The target is the ABM domain of protein SchA from Streptomyces halstedii.

Target sequence: VRVVLMLDIRDGTQAEVLDAYERMSDRVAAVPGHISDQLCQSLENPTQWLITSEWESAPEFLAWANSEEHLEMVRPLEPYVRGTHSMRYSVL

Starting minibinder sequence: SIEETREYRKDDYVIEVVIEDGNVVFYAYGRNVDPFNFLFVFFYLRVADEIKKEYPDYKFKLVYVN

Here is the predicted structure of the unmutated complex.
Amino acid sequence: VRVVLMLDIRDGTQAEVLDAYERMSDRVAAVPGHISDQLCQSLENPTQWLITSEWESAPEFLAWANSEEHLEMVRPLEPYVRGTHSMRYSVL
Amino acid sequence: SIEETREYRKDDYVIEVVIEDGNVVFYAYGRNVDPFNFLFVFFYLRVADEIKKEYPDYKFKLVYVN
Repeated sequence: VRVVLMLDIRDGTQAEVLDAYERMSDRVAAVPGHISDQLCQSLENPTQWLITSEWESAPEFLAWANSEEHLEMVRPLEPYVRGTHSMRYSVL
Repeated sequence: SIEETREYRKDDYVIEVVIEDGNVVFYAYGRNVDPFNFLFVFFYLRVADEIKKEYPDYKFKLVYVN
């Protein structure tokens, strides 16, 4: 499963968002079924960011997404995030 | 029996809180209420932080009601 999370990020907060992402990525690395993640910034619009991740299965991703650990993990992003949009894909 | 209930609202999000017997259960509903919407998650965390001050030893549970 590939998960795509599009983020609308406050202008001028790039260093803070990178620091928050590194903490989140470190915590999620040990979660059952997690394979990888990657943080990207749009070349066309610097406020448009992307977190993409890969998971072994949809049930494992959903168990994580619905967990209290997931909810607490995103807290460091609060000052910088103005909007989110998420999509999930099967890997063929 | 139920000790207390509360209701919190922001935008299209609603959280109804039931406090009972060492548990705090958050029933969340509204438009785009899910764990993938970080704006909702931030709202939940703020509500949970406030209640944690009053009930520091209670167990918290979030339930999505669609």

All structures and binding outcomes described here are computational estimates, and none has been measured.

What happens when the binder has aspartate in place of Phe36, tryptophan in place of Phe38 and lysine in place of Arg46?

Result: Predicted binding is essentially unchanged, and the starting design remains the running best. In the binder's loop, Phe36 lies against the target's Phe61, Ala65 and Arg88. Aspartate trades this packing for a salt bridge to target Arg88, a hydrogen bond to Ser86 and a backbone hydrogen bond to Thr84. In the binder's helix, Trp38 keeps the old contacts and also reaches the target's Leu7 and Met24. However, Lys46 drops the salt bridge to target Glu78, and binder Pro35 loses its backbone hydrogen bond to target His70. Gains and losses may cancel.

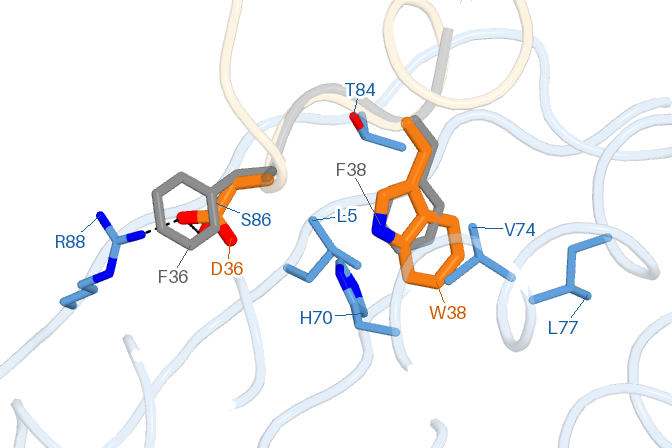
Tryptophan in place of Phe38 and aspartate in place of Phe36, with old side chains gray, new ones orange and target residues, including Leu5, Thr84 and Arg88, blue. These views use one predicted model apiece and draw its polar contacts as dashes; the description keeps to bonds found in a majority of the models.

How does a mutant fare with aspartate in place of Phe36, proline in place of Leu39 and phenylalanine in place of Tyr44?

Result: It is about level with the running best by the score and is set aside. Asp36 makes the same polar contacts as before. Leu39 rests on the target's Arg82 and Gly83, proline only on Gly83, while either ring at binder position 44 meets target Leu71. The binder also loses its links to the target's His70, Glu78 and Val81, which may offset the new bonds.

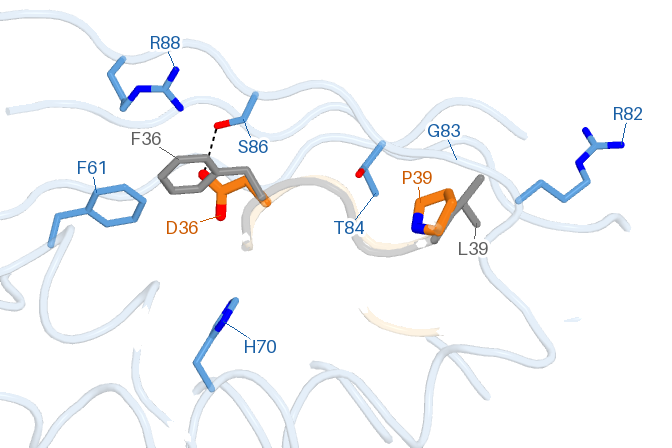
Aspartate in place of Phe36 and proline in place of Leu39, with the target's Arg82, Gly83, Ser86 and Arg88.

What does methionine in place of the binder's Pro35 do?

Result: Predicted binding is probably reduced, so proline stays. This loop proline touches target Ala65 and makes a backbone hydrogen bond to His70. Methionine spreads over the target's Ala65, Asn66 and His70 but lacks that bond, and binder Val41 parts from target Val74. Proline's rigidity may help shape the loop.

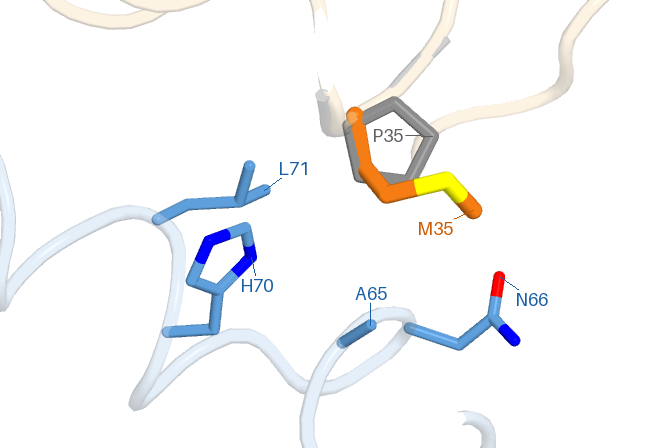
Methionine in place of Pro35, with the target's Ala65, Asn66, His70 and Leu71.

What if the binder's helix carries serine in place of Val41, asparagine in place of Leu45 and isoleucine in place of Arg46?

Result: The mutant roughly ties by the score, and the running best stands. Ser41 only grazes the target's Leu71 and Val74, which valine covers. Asn45 stays against target Arg75 but exchanges packing on Leu71 for a hydrogen bond to its backbone. Ile46 cannot form a salt bridge with target Glu78. Binder Asn37 gains a hydrogen bond to target Thr84, while the binder's backbone bonds to Thr84 and His70 disappear. New polar contacts may compensate for what is lost.

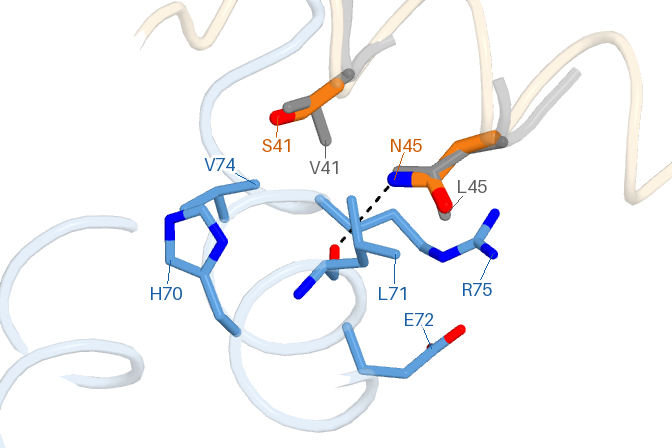
Asparagine in place of Leu45 and serine in place of Val41, with the target's Leu71, Val74 and Arg75.

How does the binder respond to leucine in place of Phe36?

Result: Predicted binding is slightly improved, and this mutant becomes the running best. Leucine keeps contact with target Phe61, leaves Ala65 and Arg88 for Ser86, and gains a backbone hydrogen bond to Thr84. Binder Phe38 now reaches target Leu7 as well. The aspartate mutants also have the Thr84 bond, so the benefit may lie in making it while still touching target Phe61.

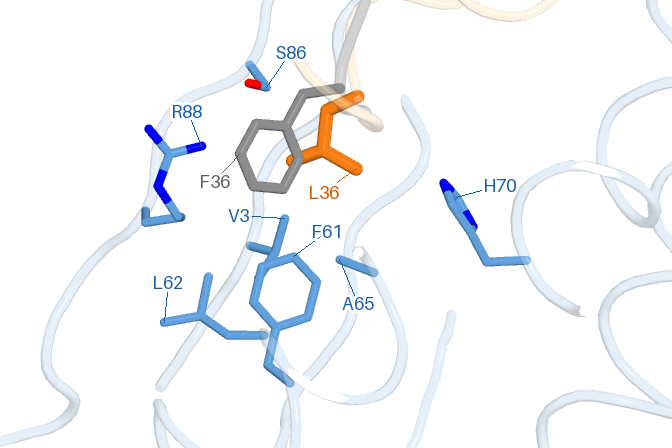
Leucine in place of Phe36, with the target's Phe61, Ala65, Ser86 and Arg88.

What is the effect of lysine in place of the binder's Arg46 on its own?

Result: Predicted binding stays about the same, and arginine is retained. Arginine pairs with target Glu78, whereas the shorter lysine hardly reaches it. That salt bridge seems to contribute little, as is common where water competes for the charges.

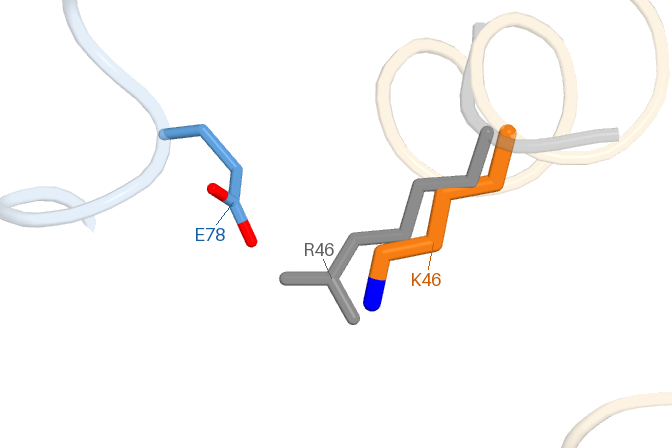
Lysine in place of Arg46, with the target's Glu78.

What follows from giving the binder tyrosine in place of Phe26, proline in place of Leu39 and valine in place of Phe60?

Result: This mutant is slightly superior by the score, and all three changes enter the running best. On the binder's strands, position 26 has no lasting target contact and position 60 only brushes target Glu68, both before and after. Pro39 again keeps target Gly83 and gives up Arg82, while binder Phe38 adds contact with target Val81. Proline often suits the start of a helix, but the earlier mutant containing it shows no gain, and no single change can be credited.

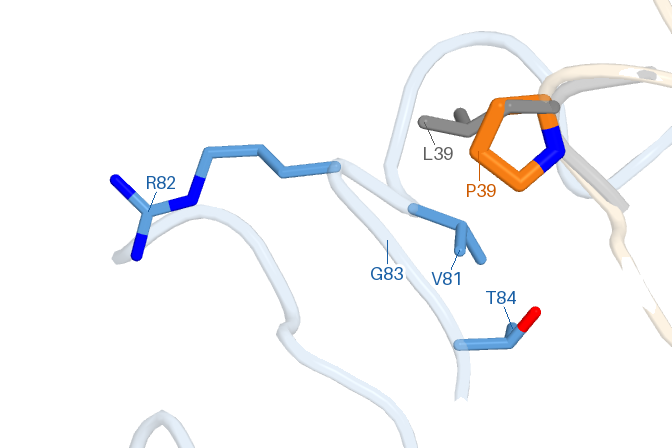
Proline in place of Leu39, with the target's Val81, Arg82, Gly83 and Thr84.

What about glycine in place of Ser1, at the binder's amino terminus?

Result: Predicted binding is slightly improved, making this the running best. Neither residue has a stable contact with the target, so the contacts do not explain the gain.

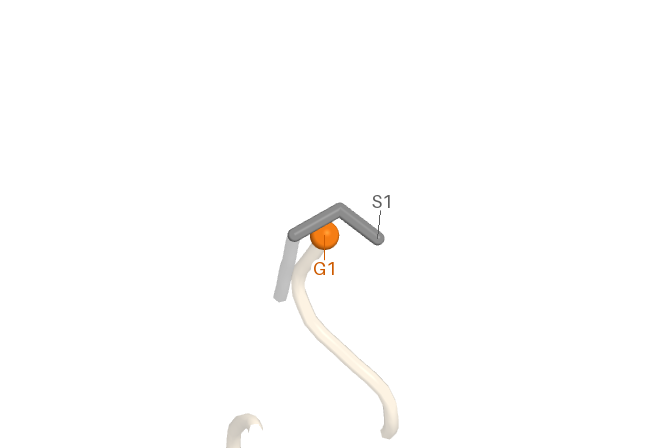
Glycine in place of Ser1, with no target residue near enough to be drawn.

How does glutamine in place of the binder's Leu36 compare?

Result: The two are about equal by the score, so leucine stays. Glutamine preserves the packing against the target's Phe61 and Ser86 and the backbone bond to Thr84, and adds hydrogen bonds to Ser86 and Arg88. These may only repay the cost of taking an amide out of water. The tie fits the idea that the shared contacts matter most.

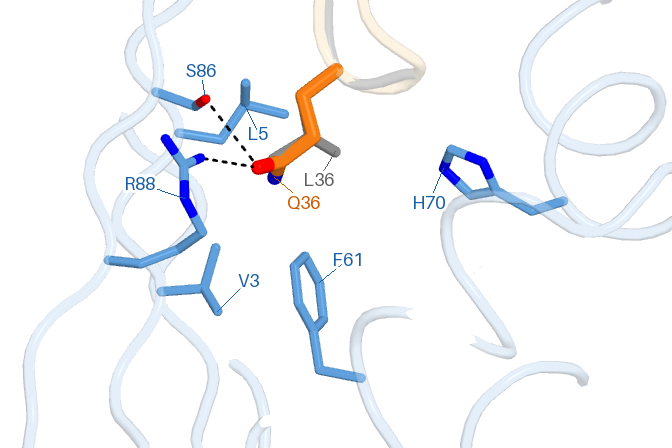
Glutamine in place of Leu36, with the target's Phe61, Ser86 and Arg88.

What comes of lysine in place of Val60 on the binder's fourth strand?

Result: Predicted binding is effectively unchanged, and the running best keeps valine. Valine scarcely meets target Glu68, while lysine lies against it and forms a salt bridge. As at binder position 46, an isolated charge pair appears to be worth little.

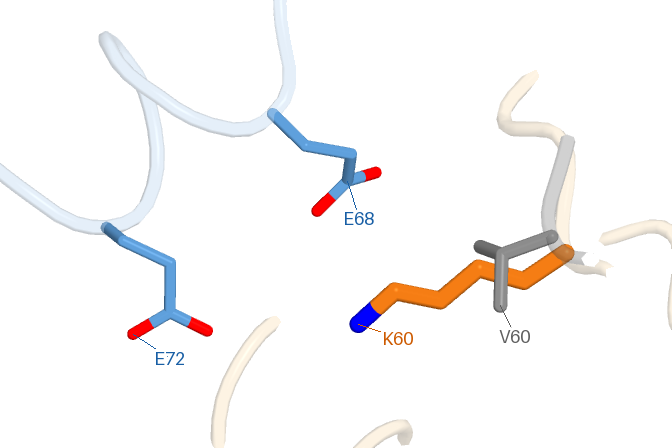
Lysine in place of Val60, with the target's Glu68 and Glu72.

What happens with leucine in place of Phe38, lysine in place of Ala48 and isoleucine in place of Leu62 in the binder?

Result: The mutant is superior by the score and becomes the running best. Leu38 retains contact with the target's Val74 and Thr84, including the backbone bond, but withdraws from Leu5, Leu7, Leu77 and Val81. Further along the helix, where alanine has no regular contact, Lys48 forms salt bridges with the target's Glu68 and Glu72. Ile62, like leucine, only skims the target. Binder Val60 settles against target Glu68, and binder Asp49 no longer sits near the like-charged target Glu72. Better charge matching at this acidic patch is a plausible cause, though no mutant separates the three changes.

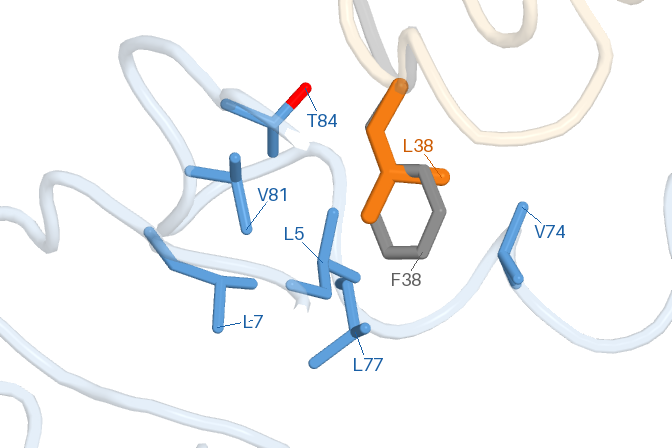
Leucine in place of Phe38, with the target's Leu5, Leu7, Val74, Leu77, Val81 and Thr84.

What does phenylalanine in place of Ile62 do on the binder's fourth strand?

Result: Predicted binding is reduced, and isoleucine stays. Isoleucine lightly touches the target's Glu68 and Leu71. The ring presses on Leu71, but binder Val60 loses its packing against target Glu68. The extra bulk may disturb how this strand sits beside the target's helix.

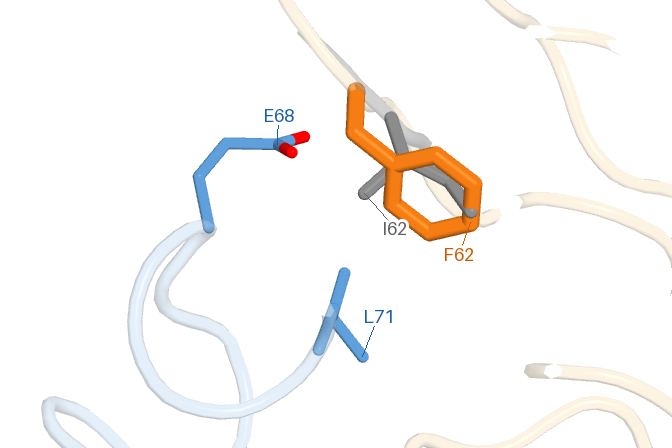
Phenylalanine in place of Ile62, with the target's Glu68 and Leu71.

How does the binder fare with threonine in place of Asp34, phenylalanine in place of Pro35 and arginine in place of Ile62?

Result: This mutant is far inferior by the score and is discarded. Position 34 has no persistent target contact in either form, and Arg62 has none either. Phe35 meets the target's Asn66 and Leu71 instead of Ala65. Binder Leu36 shifts to target Arg88, losing Ser86 and the backbone bond to Thr84, and binder Tyr44 loses a hydrogen bond to target Glu68. A loop displaced by losing proline would fit the methionine result, but the other changes may share the blame.

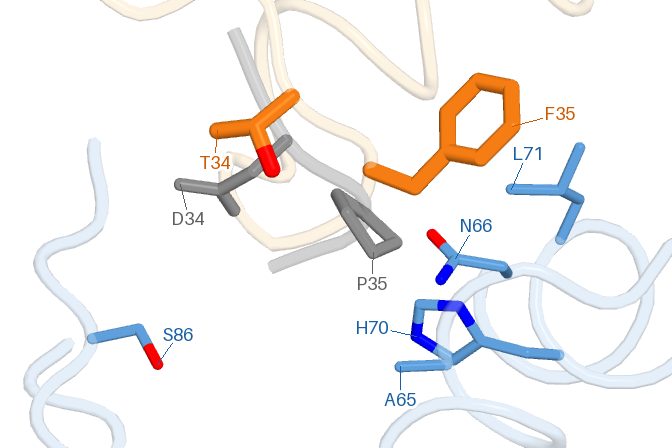
Phenylalanine in place of Pro35 and threonine in place of Asp34, with the target's Ala65, Asn66 and Leu71.

What if the binder has threonine in place of Pro35, tyrosine in place of Leu36 and lysine in place of Phe42?

Result: Predicted binding is greatly reduced, and the running best stands. The mutant cannot be placed reliably on the target, so its contacts are unknown. It alters the loop that meets the target's Phe61, Ala65, Thr84 and Ser86, and puts a charge where binder Phe42 covers the target's Val74, Leu77, Glu78 and Val81. Either disturbing the loop or stripping the ring from this largely hydrophobic patch could be costly.

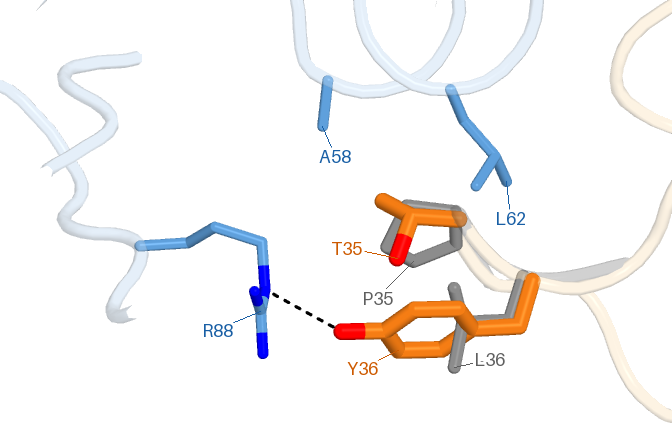
Tyrosine in place of Leu36 and threonine in place of Pro35, with the old binder laid onto the new pose beside the target's Ala58, Leu62 and Arg88.

The best design overall carries Gly1, Tyr26, Leu36, Leu38, Pro39, Lys48, Val60 and Ile62 as its changes. It is far superior to the starting design by the score, and its interface is predicted with confidence.

Final sequence: GIEETREYRKDDYVIEVVIEDGNVVYYAYGRNVDPLNLPFVFFYLRVKDEIKKEYPDYKVKIVYVN

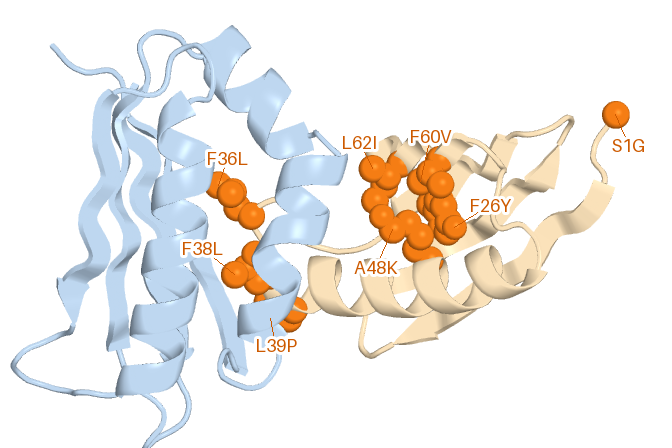
The whole final complex, with the target pale blue, the binder pale orange and side chains that differ from the start as orange spheres.

For this target, the predictions favor a binder loop with proline at 35, against target Ala65, and leucine or glutamine at 36, against the target's Phe61 and Ser86. Backbone hydrogen bonds run from binder positions 36 and 38 to target Thr84. Leucine is large enough at 38, and proline is accommodated at 39.

Along the binder's helix, the favored design sets aromatic Phe42 on the patch around the target's Val74, Leu77 and Val81. Binder Val41, Tyr44 and Leu45 gather around target Leu71, although one mutant tolerates small polar residues at 41 and 45. A positive charge at binder position 48 faces the target's Glu68 and Glu72, and a negative one at 49 faces Arg75, whereas salt bridges from binder positions 46 and 60 make little predicted difference. The predictions argue against a bulky ring at 62, probably against replacing Pro35, and strongly against altering the loop while also putting lysine at 42.